A phenylalanine on a strand, with an arginine beside it, marks the site addressed here on RNA 2',3'-cyclic phosphodiesterase from Bacillota. The binder is a helical minibinder of 94 residues. All structures and binding outcomes here are computed, not measured.

Target sequence: MRVFIAIELEEEVKKKVEKIQKKLKSYAQKGKFTDPGNFHLTLRFIGEVGEAEIKSIKNAIEKTATKEGFFELVMDQVGSFPKKNKEIVWVGVKGELDRLQNLYKDLEDALEGEGFLKEGRQYNPHITLGREIVLNRPLPSIQEEIKVMESILSVQKISLMESVRINGKLVYRPIYVKSLRV

Starting binder: MKVDLEEEARMDEADLKARFGGVDELDGLPLYDWVERQYYEALATYENSSDPEERERARKLKDYFEWAMDMIDENGTPTTPVFLQQLARFLRNQ

Predicted starting complex, target first:
């Protein structure tokens, strides 16, 4: 079973992200665009695991969720990571970033207690819109056309997501969900 | 740093941290490029081997590395020891 840990987006937020992605598509010559049903904010990529590791990951998620209360993020602007002659394009987040960093740190600490090595680099939260994107104009030159309206992202739970390939396409679905502290 | 998949499958957390902490390249390639090479090598073996056991191992490796490339693109590149721990779990569970 192939898994990662994420903050799921509410359907209303996914619809707003999809609108941004549609605008981006009008400036793209090529790209592999994330299915709107798959939009999420990753906390930790895990990989291939068995039942014993699933149990350990659930323990880490539960421990993390008891330490952190609800908080809010806000959608930020579109950015990209260059990759050769192509780009990975994403929507950033702002708002209670110190709370998000604490959640990430608590999760990494809990996972280490279960035998998962900690990430050694900075956590850069983002919502991927697509990959292998070739834009017909530089991203800075289209920022106003793809400007993100501020939308609240309520962080109330942590989800263990399964990644399955169905007919050549990735489908992400929650297999365990834990509410943060009320 | 050079990677042998059979040796890598046997490494525990301490081995991975000690050998690959701060390592940015595997076999002279950045991590994603190394993963991509593993994918194409496994694909070639899967398509060209006449040995059923070799074909089945290659099929599993090909599928894993294809998935890994997609996940790195979607979710960001892990550090080398974290990725190799994930790969070691996959290799042990085959």
């Amino acid at each position: 079973m192939r898994v990662f840990i994420a903050i799921e987006l509410e359907e209303e937020v996914k619809k707003k992200v999809e609108k941004i992605q549609k605008k981006l598509k009008s400036y793209a010559q090529k790209g592999k665009f994330t299915d709107p049903g798959n939009f999420h904010l990753t906390l930790r990529f895990i990989g291939e695991v068995g039942e014993a590791e699933i149990k350990s990951i659930k323990n880490a998620i539960e421990k993390t969720a008891t330490k952190e209360g609800f908080f809010e993020l806000v959608m930020d602007q579109v950015g990209s990571f260059p990759k050769k002659n192509k780009e990975i394009v994403w929507v950033g987040v702002k708002g209670e970033l110190d709370r998000l960093q604490n959640l990430y740190k608590d999760l990494e600490d809990a996972l280490e207690g279960e035998g998962f090595l900690k990430e050694g680099r900075q956590y850069n939260p983002h919502i991927t819109l697509g990959r292998e994107i070739v834009l017909n104009r530089p991203l800075p030159s289209i920022q106003e056309e793809i400007k993100v309206m501020e939308s609240i992202l309520s962080v109330q739970k942590i989800s263990l997501m399964e990644s399955v390939r169905i007919n050549g396409k990735l489908v992400y679905r929650p297999i365990y969900v834990k509410s943060l502290r009320v | 740093m050079k990677v042998d998949l059979e040796e890598e499958a046997r490494m525990d957390e301490a081995d991975l941290k000690a050998r690959f902490g701060g390592v940015d390249e595997l076999d002279g390639l950045p991590l994603y490029d190394w993963v991509e090479r593993q994918y194409y090598e496994a694909l070639a073996t899967y398509e060209n081997s006449s040995d059923p056991e070799e074909r089945e191992r290659a099929r599993k490796l090909k599928d894993y590395f294809e998935w890994a490339m997609d996940m790195i693109d979607e979710n960001g590149t892990p550090t080398t020891p974290v990725f190799l721990q994930q790969l070691a779990r996959f290799l042990r569970n085959q």

That phenylalanine is the target's F45, initially met by the binder's W67, M71 and Q86. Each step edits the binder and is compared with the running best, which begins as the starting design.

Problem: What does T79→S + N93→R do, in the loop before helix 5 and in that helix?

Solution: It brings a predicted gain and becomes the running best. Serine keeps threonine's hydrogen bonds to target E119 and its contact with R121, but leaves G120. Where N93 only grazed target G50, the longer arginine rests against V49, and binder K17 now meets target L117. The added contact may help, but neither edit can be credited alone.

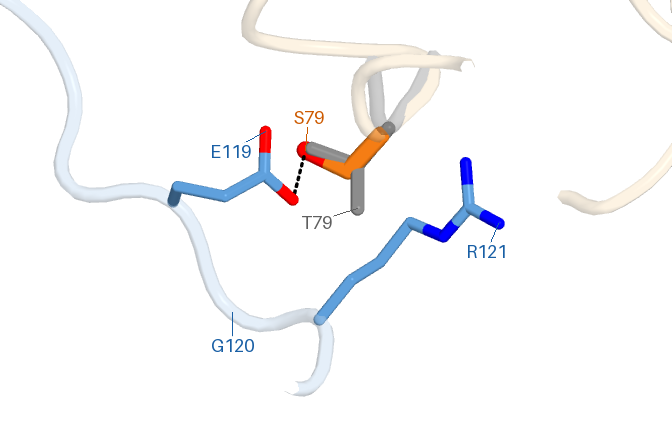
T79→S beside target E119, G120 and R121, with the old side chain gray, the new one orange and target residues blue. In every panel, a dashed line is a polar contact in that particular model; the text goes by what most predictions agree on, which may be fewer bonds.

Problem: How does Q85→M fare in helix 5?

Solution: It is predicted to impair binding, so Q85 stays. Glutamine hydrogen-bonds to the target backbone at G115 and L117 and lies against F116 and L117. Methionine keeps only the nonpolar contact with L117, suggesting that this target loop needs an amide to satisfy its backbone.

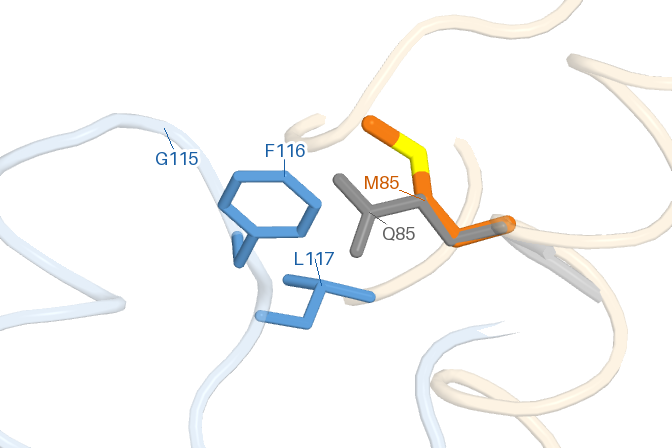
Q85→M beside target G115, F116 and L117.

Problem: What follows from L16→I in helix 2?

Solution: The edit is predicted to be harmless, but is not kept. Isoleucine settles against target L117, which leucine only brushed. This closer fit between similar hydrophobic groups apparently adds little.

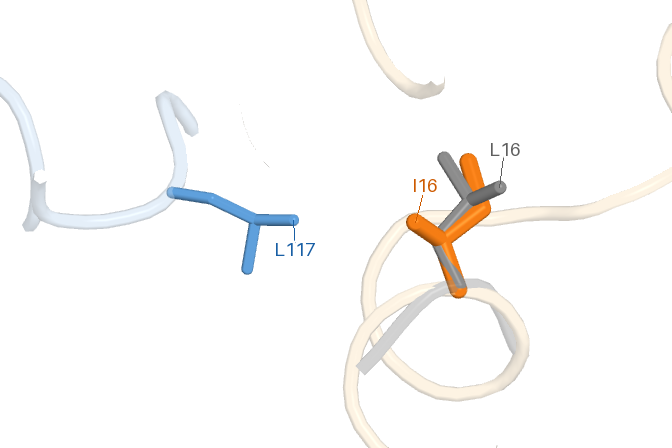
L16→I beside target L117.

Problem: What happens with Y64→K + E74→W, both in helix 4?

Solution: The result is a large predicted loss, and both edits are dropped. Binder E74 hydrogen-bonds to target T34 and Y172 and has a backbone hydrogen bond with T128. Tryptophan instead lies against target K83 and K86 as the binder shifts, and binder D33 and E36 lose their salt bridges to target K84. Position 64 only skims target R2 and E48 either way, so a bulky ring in a polar site is the likelier cause, though it is not isolated.

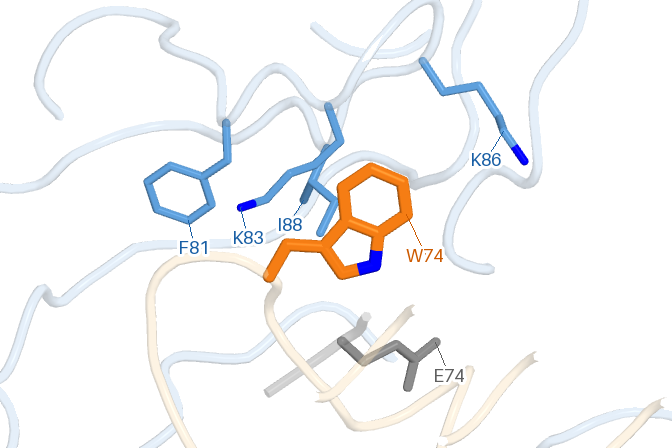
E74→W near target F81, K83, K86 and I88, with the old binder laid onto the new pose.

Problem: How does E13→S + E74→T, in helices 2 and 4, compare?

Solution: Predicted binding is about unchanged, and the running best stands. Serine stays against target L117 but leaves G115. Threonine retains the backbone hydrogen bond with target T128 while giving up the bonds to T34 and Y172, which therefore seem dispensable.

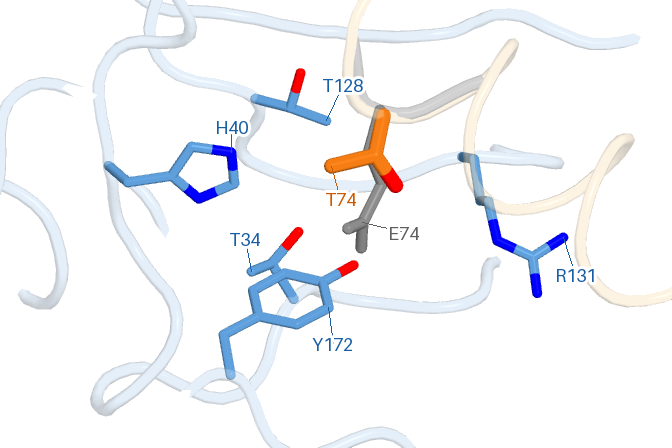
E74→T among target T34, H40, T128, R131 and Y172.

Problem: What is the effect of R89→K + F90→M in helix 5?

Solution: The pair is predicted to be neutral and is not carried forward. Lysine trades arginine's contacts with target F116 and the G115 backbone for a salt bridge to E53. Methionine covers target E48 as phenylalanine did. The exchanges may roughly cancel.

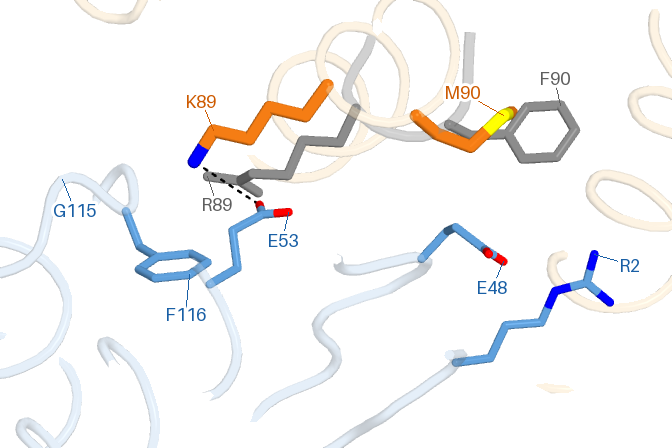
R89→K + F90→M near target E48, E53, G115 and F116.

Problem: What about R89→F + F90→I at the same positions?

Solution: There is no clear predicted change, so neither is kept. The ring at 89 loses the hydrogen bond to target G115 but spreads across V49, E53 and F116, while isoleucine maintains contact with E48. Position 89 appears to accept quite different chemistries.

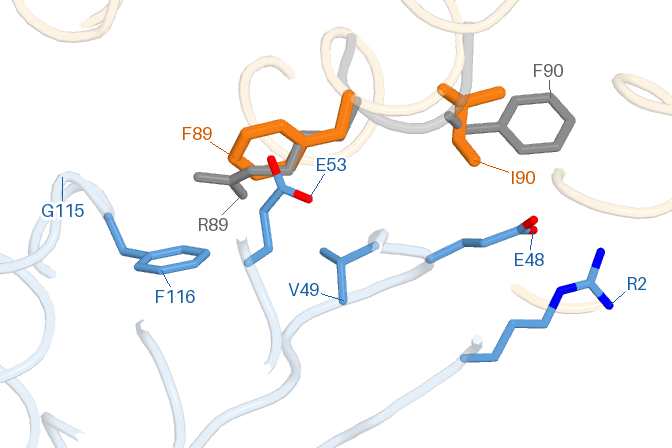
R89→F + F90→I near target E48, V49, E53, G115 and F116.

Problem: How does D73→M + Q85→W, in helices 4 and 5, turn out?

Solution: It is predicted to be harmful and is set aside. Methionine removes a negative charge near target E132, but also aspartate's salt bridges to K83 and R131. Tryptophan covers target G115, F116 and L117 without glutamine's hydrogen bonds. Both edits sacrifice polar pairings, and either could be responsible.

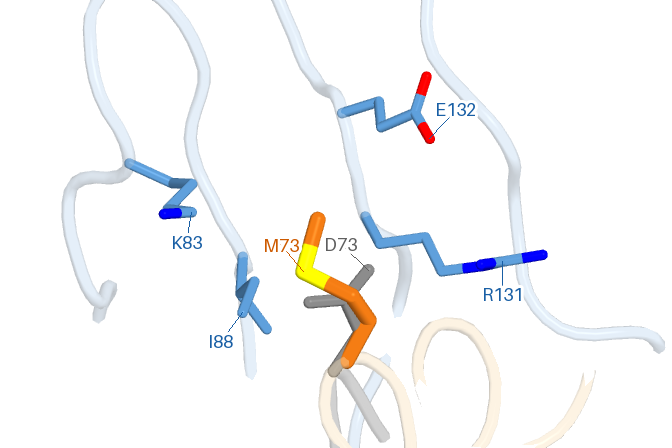
D73→M among target K83, I88, R131 and E132.

Problem: What does S79→E do in the binder's loop?

Solution: It is predicted to be harmless, with no gain, and S79 remains. Glutamate keeps the backbone hydrogen bond with target E119, loses serine's other bond to it and brings like charges together. Broader contact along target E119, G120 and R121 may compensate.

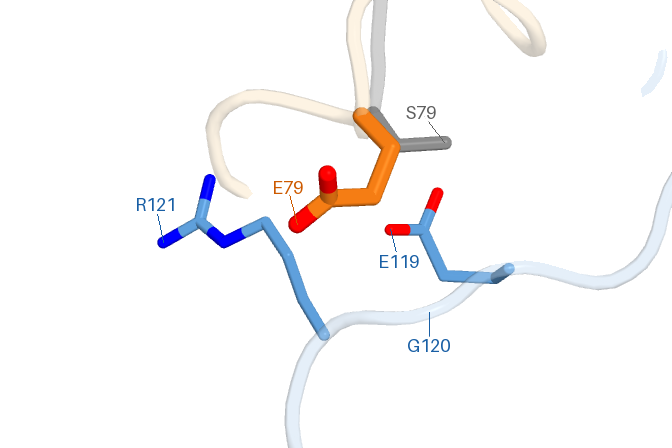
S79→E beside target E119, G120 and R121.

Problem: What comes of E13→A + Y32→F, in helices 2 and 3?

Solution: The pair is predicted to improve binding and joins the running best. Alanine still touches target L117, though no longer G115, and phenylalanine leans on target K83 as tyrosine did. Binder P78 gains contact with target F45, but that also occurs in neutral steps. Shedding polar groups beside nonpolar atoms may help, though the contacts do not clearly explain the gain or separate the edits.

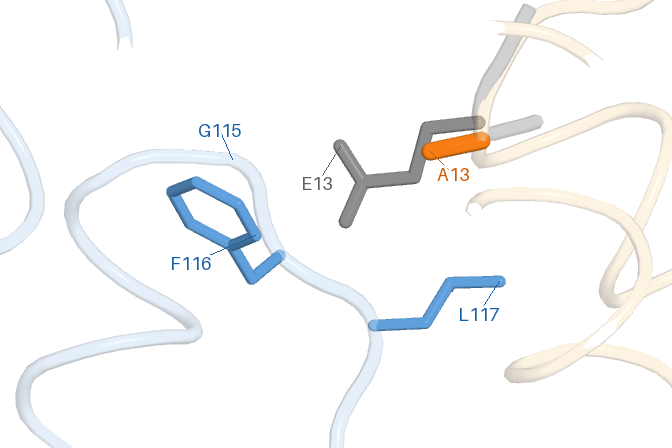
E13→A beside target G115, F116 and L117.

Problem: How does the design respond to F90→N in helix 5?

Solution: A predicted loss follows, so F90 is retained. Both side chains touch target E48, so the contacts offer little explanation. Since methionine and isoleucine were tolerated in paired edits, this position may prefer a sizeable nonpolar group against the glutamate's carbon chain.

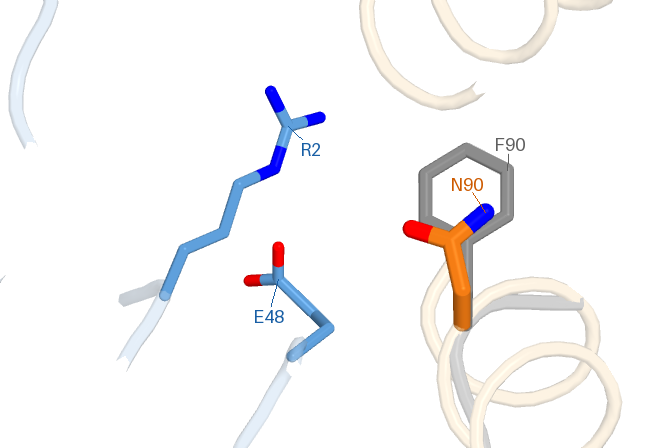
F90→N near target R2 and E48.

Problem: What is the outcome of Q86→S, also in helix 5?

Solution: This edit is predicted to be helpful and is carried forward. Glutamine hydrogen-bonded to the target backbone at F45 and I46. Serine bonds to the backbone at E48 and sits against F45 and G47. Binder Y64 and E66 also pick up target R2 and R165, respectively, while binder M71 moves from target F45 to F4. The shorter side chain may let the helices seat better against the strands.

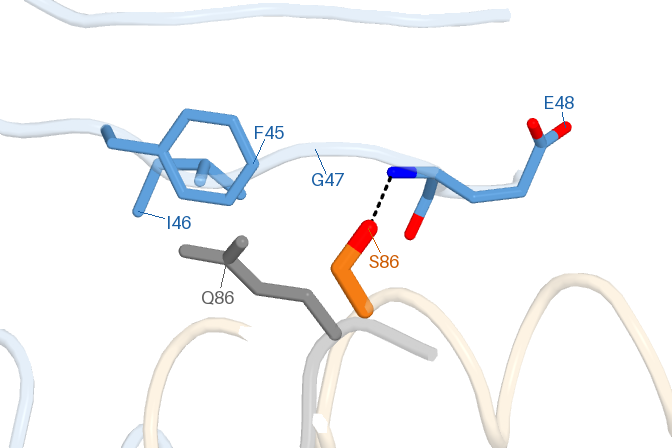
Q86→S along target F45, I46, G47 and E48.

Problem: What does G76→T + Q85→L do, in the loop and helix 5?

Solution: It is predicted to impair binding and is not kept. Threonine, like glycine, makes only glancing contact near target H126. Leucine touches target L117 but cannot hydrogen-bond to the backbone there or at G115. That echoes Q85→M, although losing glycine's flexibility could also contribute.

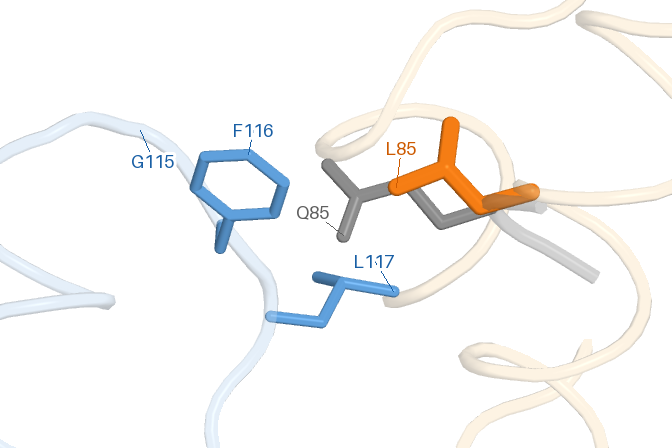
Q85→L beside target G115, F116 and L117.

Problem: How does K17→V + V82→N fare, in helices 2 and 5?

Solution: The pair gives a predicted loss, leaving the running best as it is. Position 17 meets target L117 either way. Binder V82 nestles among target R44, L117 and E119, and asparagine adds hydrogen bonds to all three, reaching L117 through its backbone. These may not repay the cost of taking an amide out of water, though the edit at 17 could share the blame.

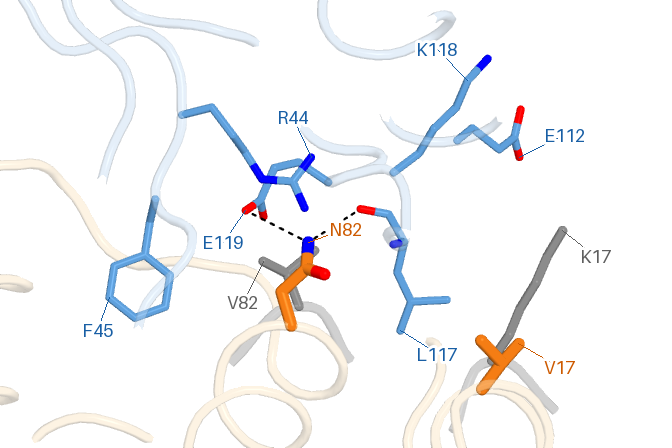
K17→V + V82→N near target R44, F45, L117 and E119.

Problem: What does V82→Q do on its own?

Solution: It is predicted to be harmful, and V82 stays. Glutamine keeps valine's neighbours and adds a hydrogen bond to the target's L117 backbone. As with asparagine, however, binder N75 loses its bond to target Y172, and binder S79 leaves target R121. A compact nonpolar side chain probably fits here with less disturbance.

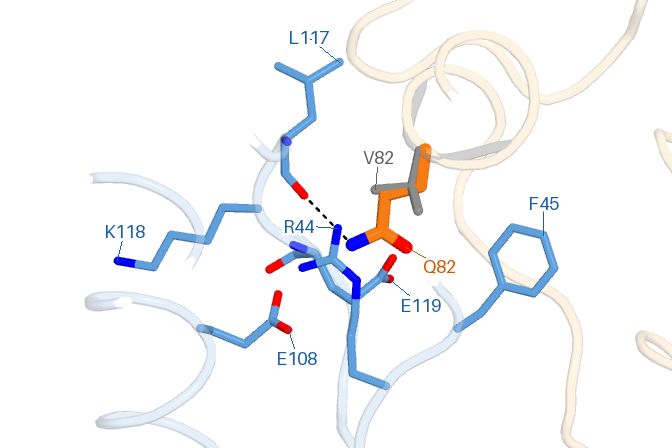
V82→Q near target R44, F45, L117 and E119.

The best design overall carries E13→A + Y32→F + T79→S + Q86→S + N93→R, a large predicted gain over the start.

Final binder: MKVDLEEEARMDAADLKARFGGVDELDGLPLFDWVERQYYEALATYENSSDPEERERARKLKDYFEWAMDMIDENGTPSTPVFLQSLARFLRRQ

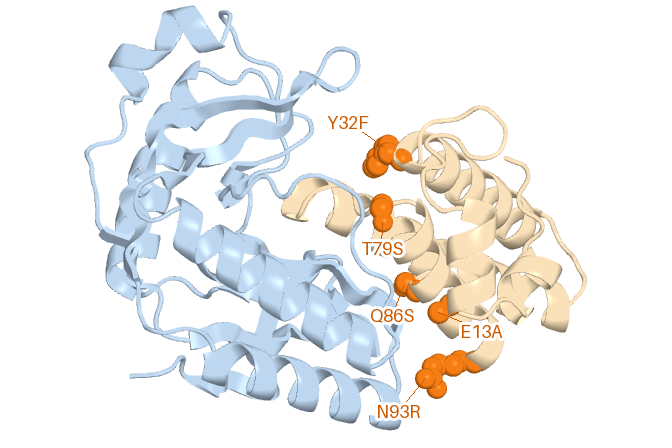
The final complex, with the target pale blue, the binder pale orange and side chains that differ from the start as orange spheres.

Against this target, the predictions favor a binder that covers target F45 and the nearby strands with nonpolar groups, here W67, M71, P78 and F83. Binder D33, E36, D70 and D73 pair with the target's lysines and arginines, and binder N75 hydrogen-bonds to target H40, T42 and Y172. These roles rest on modelled contacts, since none of those positions is edited alone.

Single edits give firmer guidance for the binder. The predictions favor a compact hydrophobic residue at 82, a glutamine at 85 to bond with the target's loop backbone, a small serine at 86 and a sizeable nonpolar residue at 90. Positions 16, 79 and 89 look more forgiving. The predictions argue against amides at 82, asparagine at 90, hydrophobic replacements at 85 and, less certainly, a bulky ring at 74.